# Reading the interface of a minibinder for an SMc04008-like protein

An arginine stands out on one helix of the target, an SMc04008-like domain-containing protein from Alphaproteobacteria, while another helix offers a nonpolar patch of leucine, methionine and alanine. A 64-residue minibinder with two helices is modelled across both. All structures and outcomes here are computed rather than measured, and real binding may differ.

Target sequence: MTPEIDDKTAAAAFRRLIKHLQHRTDAQNVDLMGLAGFCRNCLGDWVSEASSGTLDREAARHAVYGMPYAEFKARYQQPATAEQLARMDASVAKNRHREELLDEALDESFPASDPPSMTEPGSKD

Starting binder: GSSYEEEIKKQIVATYDEIEAIDDRISELEAGPKSDANKKAIKILKALKKALWKIFEALAKLLH

Predicted structure:
Amino acid sequence: MTPEIDDKTAAAAFRRLIKHLQHRTDAQNVDLMGLAGFCRNCLGDWVSEASSGTLDREAARHAVYGMPYAEFKARYQQPATAEQLARMDASVAKNRHREELLDEALDESFPASDPPSMTEPGSKD
Amino acid sequence: GSSYEEEIKKQIVATYDEIEAIDDRISELEAGPKSDANKKAIKILKALKKALWKIFEALAKLLH
Repeated sequence: MTPEIDDKTAAAAFRRLIKHLQHRTDAQNVDLMGLAGFCRNCLGDWVSEASSGTLDREAARHAVYGMPYAEFKARYQQPATAEQLARMDASVAKNRHREELLDEALDESFPASDPPSMTEPGSKD
Repeated sequence: GSSYEEEIKKQIVATYDEIEAIDDRISELEAGPKSDANKKAIKILKALKKALWKIFEALAKLLH
């Protein structure tokens, strides 16, 4: 039986997660995507969706990064290499396969710097 | 075939950079007025991003 995580605990853990990612400015989004199929921009999209649009994409990104996204990019983002991008593409394809099984009625799921929102990695329904 | 492979690598990077630039432009429009013109521009830019993503995927397949 999987233990339940109540809303207060989940919120505290999520705040710890984004603070950790804010600290790890060396961890490139392209590498996070290659490893796990999501990145800081994914978390921003999930925040915006969970807010039912009260936080727009830019505000949600700002909350996840701890600064405006354009500033984080200027300070810390390195140019992606072809190898990183190929690894990211292969990783995102794994997300897409699962989403295609769910997404037969919807045709807007695409990888980008912002992954599709239809099925979140690690989400239970 | 390093010359051919290097050209594909350059094209993958260039395509990804273009996708990022389009995403930045979408963000600028989303931060601006919520006019019908801006909503239409965003829709067009999202369609362009979708097309570029397909090109990116095709290029990635050429590198295995």

Each mutant is made from, and compared with, the running best, which at first is the starting binder.

## 1. Tyr16Gln

What happens to affinity for the target when Tyr16Gln is introduced into the binder?

Result: Predicted affinity falls. Tyr16, in the binder's first helix, rests against target Leu85 and Met88. With glutamine, the binder has no reliable placement, probably because a flexible polar amide covers these greasy side chains less well than a ring. The change is dropped.

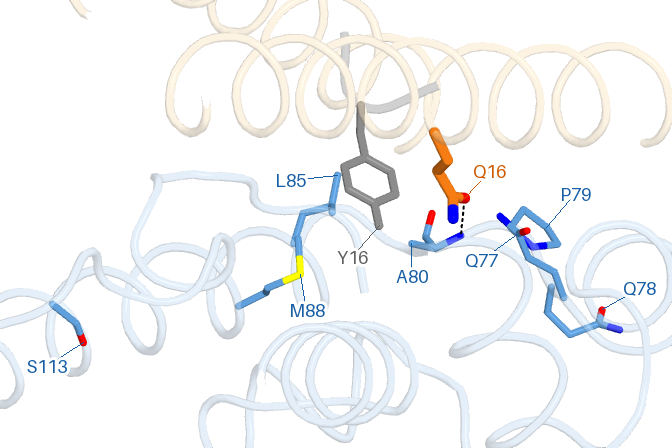
Tyr16Gln near target Leu85 and Met88, with the old side chain gray, the new one orange and target residues blue. The close-ups each come from a single predicted structure, whose polar contacts are dashed; the text counts only contacts that most of the models share.

## 2. Phe56Ile

What would you expect if the binder carried Phe56Ile?

Result: Expect much weaker binding. From the second helix, Phe56 lies against target Leu85, Met88 and Asp89. Isoleucine is also hydrophobic, yet the complex becomes uncertain, suggesting that the ring's reach and flat shape matter. Phe56 stays.

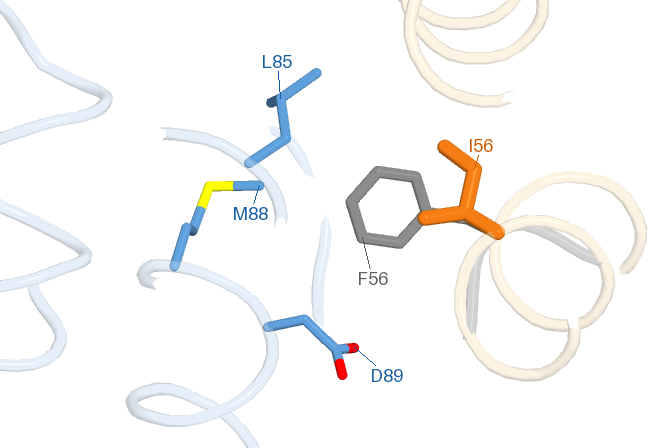
Phe56Ile laid onto the earlier pose, beside target Leu85, Met88 and Asp89.

## 3. Tyr16Asn + Phe56Tyr

Should Tyr16Asn + Phe56Tyr be considered a gain-of-binding variant?

Result: No, it is predicted to lose binding heavily. Both rings over target Leu85 and Met88 are altered, and no dependable arrangement emerges. Asparagine removes one ring and tyrosine adds a hydroxyl to the other, so either could be responsible. Neither is kept.

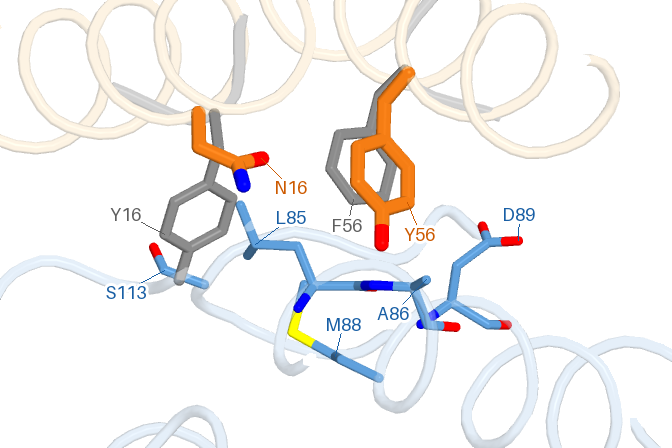
Tyr16Asn + Phe56Tyr laid onto the earlier pose, near target Leu85, Met88 and Asp89.

## 4. Ile26Asp

Can Ile26Asp be regarded as beneficial for engagement of the target?

Result: No, it is about neutral in the prediction. Ile26, in the first helix, only grazes target Arg57, and aspartate does the same without forming a salt bridge. The binder moves, bringing its Asp23 near the like-charged target Glu120. Ile26 stays.

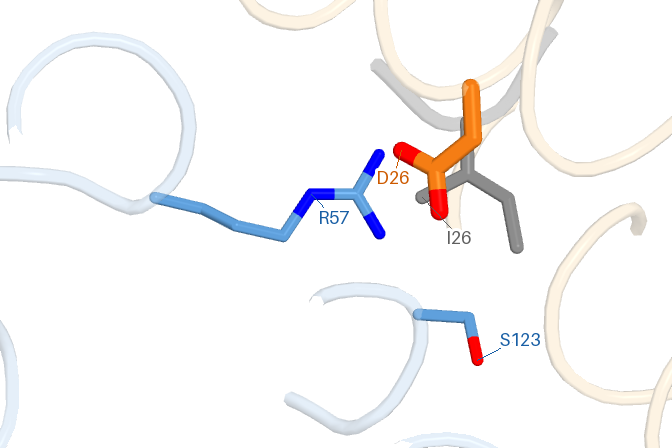
Ile26Asp beside target Arg57 and Ser123.

## 5. Asp23Arg

How does affinity respond when Asp23Arg is introduced?

Result: Predicted affinity falls sharply. Asp23, midway along the binder's first helix, forms salt bridges with target Arg57 and Arg61, plus a backbone hydrogen bond with Arg57. The mutant cannot be placed with confidence. A positive charge facing two arginines probably costs far more than is saved by ending the repulsion with target Asp114. Asp23 stays.

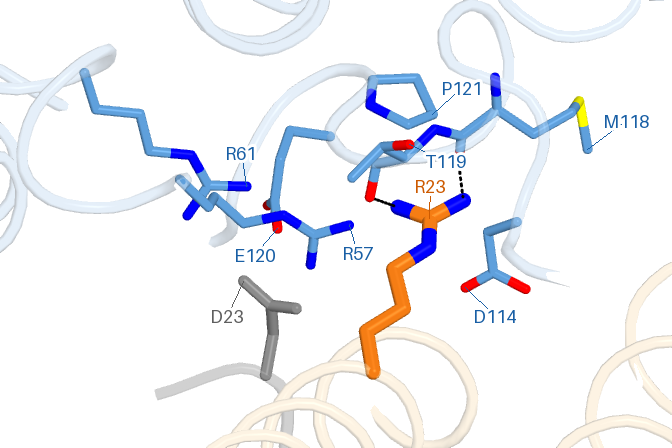
Asp23Arg with target Arg57, Arg61 and Asp114.

## 6. Glu20Lys + Ser27Thr + Glu57Gln

What would you expect from Glu20Lys + Ser27Thr + Glu57Gln?

Result: Expect far weaker binding. The binder's Glu20 and Ser27 hydrogen-bond to target Gln77 and Arg57 respectively. Its Glu57, in the second helix, pairs with target Arg96 while lying near Asp89. Altering all three leaves the complex unresolved, with no single change identifiable as the cause. All are discarded.

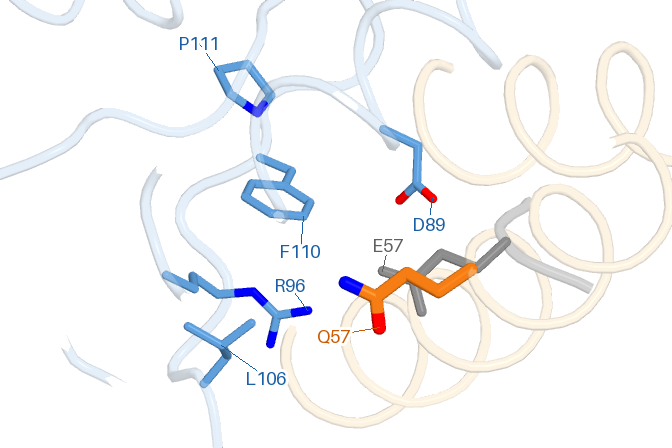
Glu57Gln near target Asp89 and Arg96.

## 7. Trp53Phe + Phe56Leu + Glu57Gln

Does Trp53Phe + Phe56Leu + Glu57Gln count as a gain-of-binding variant?

Result: No, a large loss is predicted. The binder's Trp53 and Phe56 both cover target Met88, and both become smaller, while Glu57 gives up the charge that pairs with target Arg96. No convincing complex results. Thinner packing is a plausible cause, though it is not isolated. The running best stands.

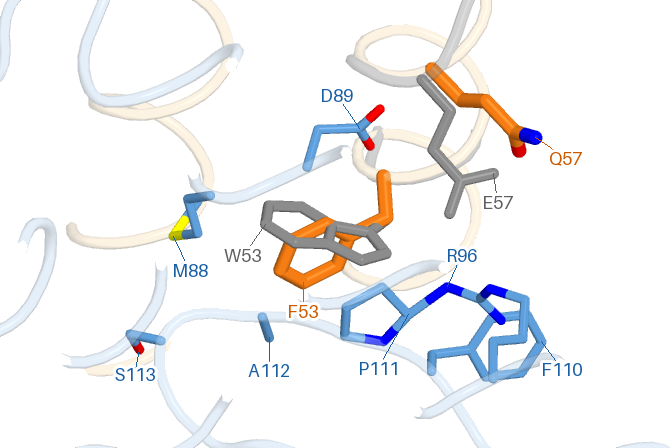
Trp53Phe and Glu57Gln laid onto the earlier pose, near target Met88, Asp89 and Arg96.

## 8. Tyr16His

Can Tyr16His be regarded as beneficial?

Result: No, it is predicted to be detrimental. The binder repositions, and histidine keeps tyrosine's contact with target Leu85 but loses Met88. A smaller, more polar ring seems unable to span the patch. Tyr16 stays.

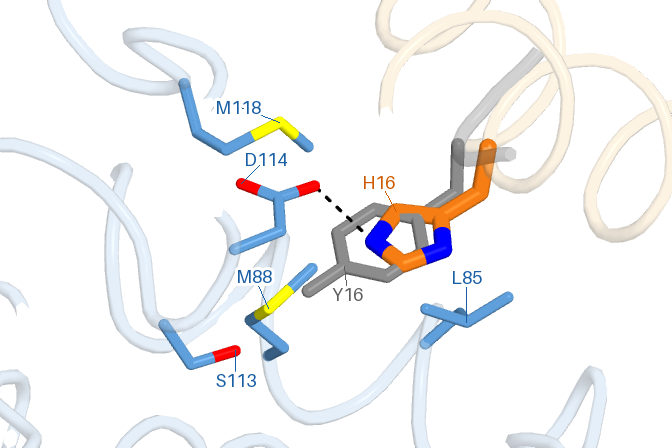
Tyr16His beside target Leu85 and Met88.

## 9. Lys49Ala

What happens to affinity when Lys49Ala is introduced?

Result: Predicted affinity rises. Lys49, in the binder's second helix, holds a positive charge close to target Arg57. Alanine makes no lasting contact, and the binder settles differently, so the gain probably comes from removing repulsion. This mutant becomes the running best.

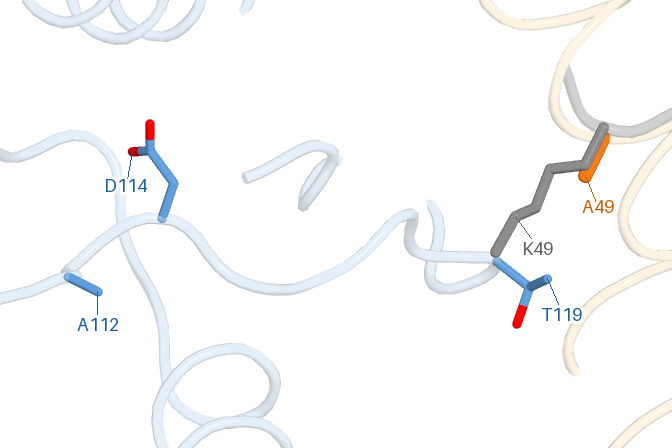
Lys49Ala with target Ala112, Asp114 and Thr119.

## 10. Glu30Tyr + Glu57Asp

What would you expect if Glu30Tyr + Glu57Asp were applied?

Result: Expect stronger binding. Glu30, late in the binder's first helix, is attracted to target Arg57 but repelled by Glu58. As the binder adjusts, tyrosine lies against both, a role that suits an uncharged ring. Binder Asp57 loses glutamate's salt bridge with target Arg96 and sits near the negative Asp89. Tyrosine looks the likelier source of the gain, but neither is tested alone. Both are carried forward.

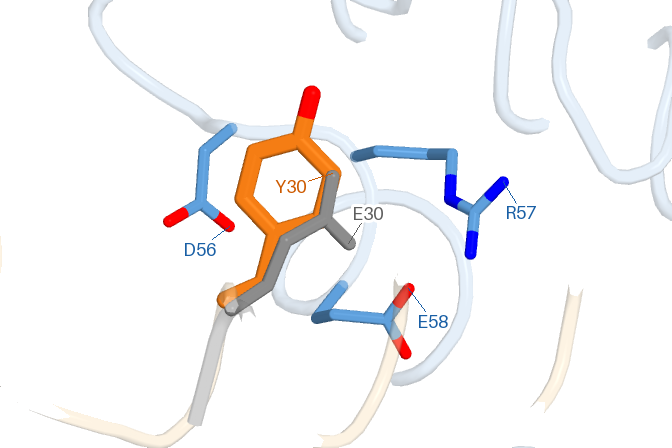
Glu30Tyr beside target Asp56, Arg57 and Glu58.

## 11. Tyr16Asp

Should Tyr16Asp be considered a gain-of-binding variant?

Result: No, predicted binding drops steeply. In the running best, Tyr16 touches target Ala80 as well as Leu85 and Met88. With aspartate, the placement is no longer trustworthy. A short, charged side chain would leave this patch uncovered and be costly to bury. The change is dropped.

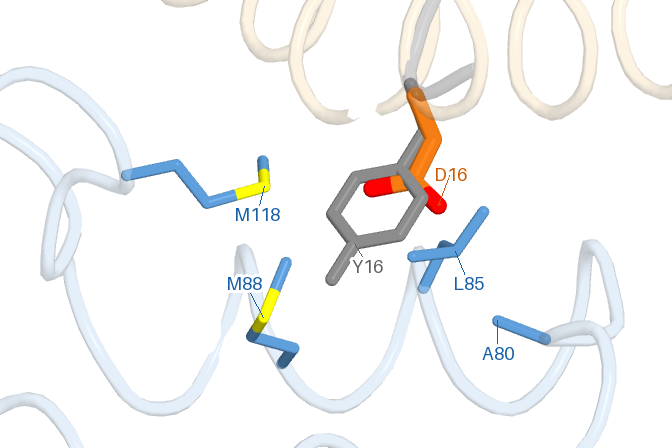
Tyr16Asp laid onto the earlier pose, near target Ala80, Leu85 and Met88.

## 12. Lys9Ile + Lys34Asn

Can Lys9Ile + Lys34Asn be regarded as helpful for engaging the target?

Result: No, it is predicted to be strongly detrimental. Lys9, early in the binder's first helix, leans on target Ala82, which isoleucine only brushes. Lys34, in the connecting loop, forms a salt bridge with target Asp56 that asparagine loses. The binder shifts and its Lys50 meets target Asp114, apparently too little to compensate. Either change may be to blame, and both lysines stay.

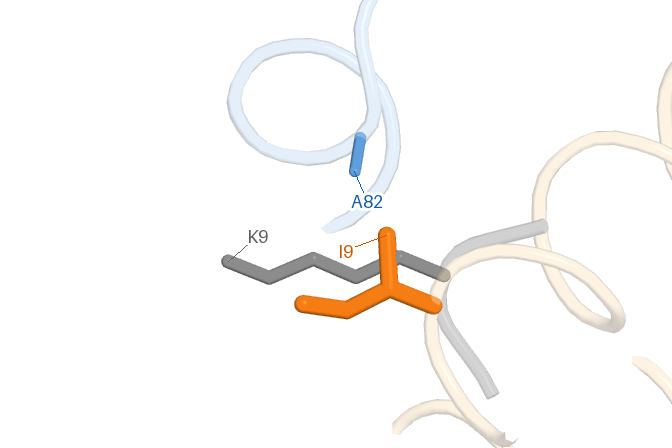
Lys9Ile beside target Ala82.

## 13. Glu20Ser + Lys50Arg

What happens to affinity with Glu20Ser + Lys50Arg?

Result: Predicted affinity falls. Binder position 20 trades a hydrogen bond with target Gln77 for one with Lys73. Position 50, in the second helix, goes from skimming target Asp114 to lying against Phe110 and Pro111. In the altered fit, binder Trp53 gains target Thr119, but Tyr16 loses target Ala80 and Met88, which may outweigh the new contacts. Neither change is kept.

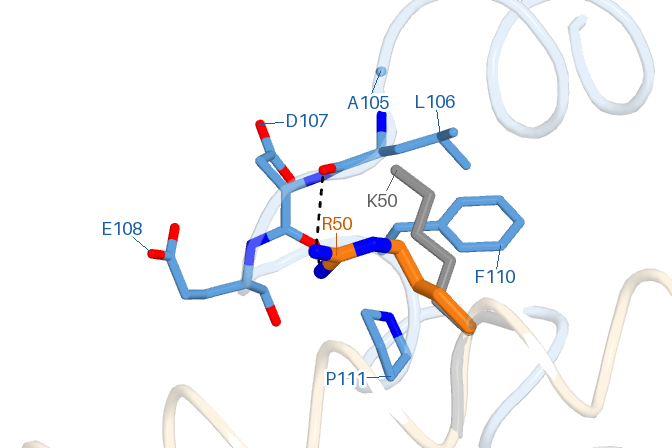
Lys50Arg near target Phe110 and Pro111, with the old binder laid onto the new pose.

## 14. Ile19Thr + Tyr30Trp

What would you expect of Ile19Thr + Tyr30Trp?

Result: Expect weaker binding. Threonine loses the light contact between Ile19, in the binder's first helix, and target Met118. Tryptophan, though larger than tyrosine, hardly reaches target Arg57 and Glu58. Binder Asp57 comes against target Asp89 as the fit changes. Looser packing at either altered position could explain the loss, and the running best stands.

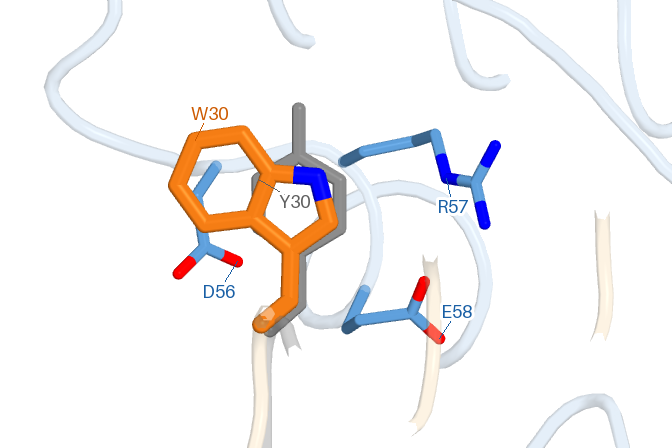
Tyr30Trp beside target Asp56, Arg57 and Glu58.

## 15. Tyr16Trp + Ala60Val + His64Asn

Should Tyr16Trp + Ala60Val + His64Asn be considered a gain-of-binding variant?

Result: Yes, it is predicted to gain binding. Binder Trp16 keeps target Leu85 and Met88 and exchanges Ala80 for Met118. Val60, late in the second helix, adds target Ala86 to alanine's contact with Asp89. Terminal Asn64 loses histidine's contact with target Ala90, and a shift brings binder Asp57 against target Asp89. Fuller nonpolar coverage may explain the gain, but the credit cannot be divided. All three are carried forward.

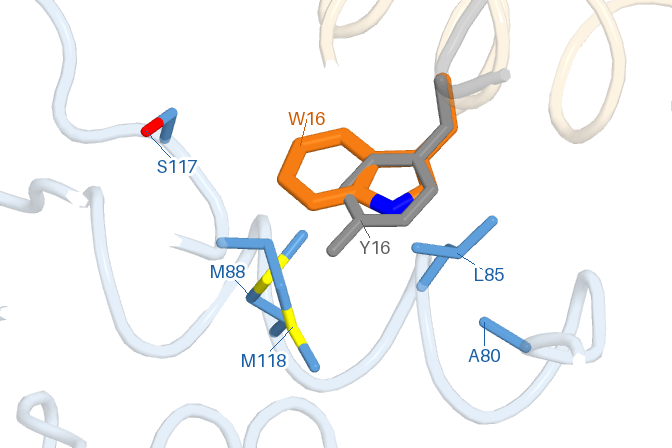
Tyr16Trp with target Leu85, Met88 and Met118.

## 16. Glu20Lys + Asp23Ala + Val60Ile

Can Glu20Lys + Asp23Ala + Val60Ile be regarded as beneficial?

Result: No, it is predicted to be highly detrimental. Alanine cannot make binder Asp23's salt bridges with target Arg57 and Arg61. Lysine reverses the charge facing target Gln77, and isoleucine adds bulk by target Ala86 and Asp89. The binder's position becomes uncertain. The missing aspartate is a likely contributor, though the others may share the blame. None is kept.

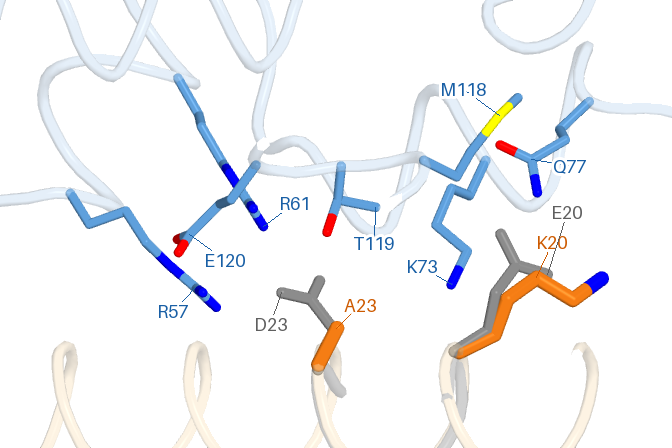
Asp23Ala and Glu20Lys laid onto the earlier pose, near target Arg57, Arg61 and Gln77.

## 17. Asp23Asn + Tyr30Trp

What happens to affinity when Asp23Asn + Tyr30Trp is introduced?

Result: Predicted affinity falls sharply. Asparagine has aspartate's shape but no charge for target Arg57 and Arg61, while tryptophan replaces the tyrosine covering target Arg57 and Glu58. No reliable complex is found. Tyr30Trp does less damage in mutant 14, which points to the lost charge, although the backgrounds differ. Both changes are dropped.

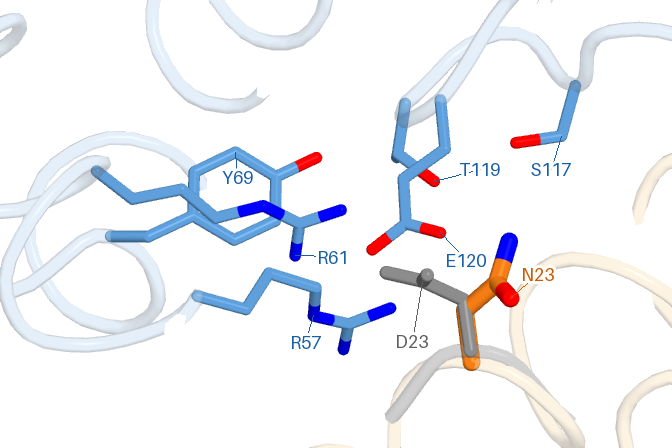
Asp23Asn laid onto the earlier pose, beside target Arg57 and Arg61.

## What this target wants

The overall best is mutant 15, which carries Tyr16Trp + Glu30Tyr + Lys49Ala + Glu57Asp + Ala60Val + His64Asn. It is predicted to bind far better than the starting binder, with a confidently modelled interface.

Final binder: GSSYEEEIKKQIVATWDEIEAIDDRISELYAGPKSDANKKAIKILKALAKALWKIFDALVKLLN

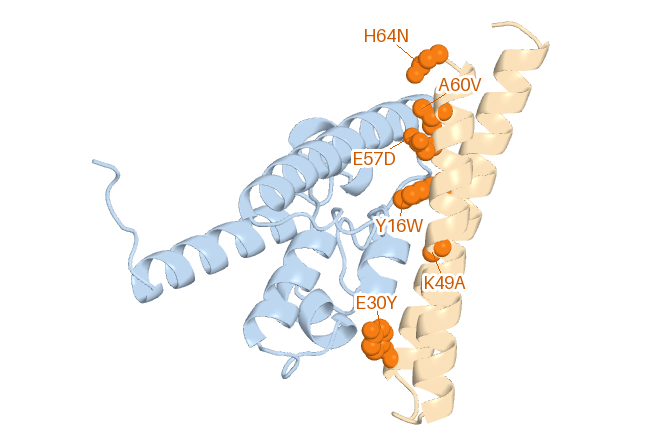
The final complex, with the target pale blue, the binder pale orange and side chains that differ from the start as orange spheres.

Over target Leu85 and Met88, the predictions favor large aromatic side chains: tryptophan or tyrosine at binder position 16 and phenylalanine at 56. Binder Ile12, Trp53 and Val60 extend this nonpolar face, though none is tested alone.

At target Arg57 and Arg61, they favor a negative charge at binder position 23, with Ser27 hydrogen-bonding nearby, tyrosine at 30 and a small neutral residue at 49. Around the edges, the best design pairs its Lys9, Glu20, Asp24, Lys34 and Lys50 with target Glu83, Gln77, Lys73, Asp56 and Asp114 respectively, though their separate worth is unknown.

The predictions argue against small polar or charged residues at binder position 16, isoleucine at 56, and positive charge at 23 or 49. Less certainly, since these changes come only in combinations, they also disfavor a neutral residue at 23, lysine at 20 and tryptophan at 30.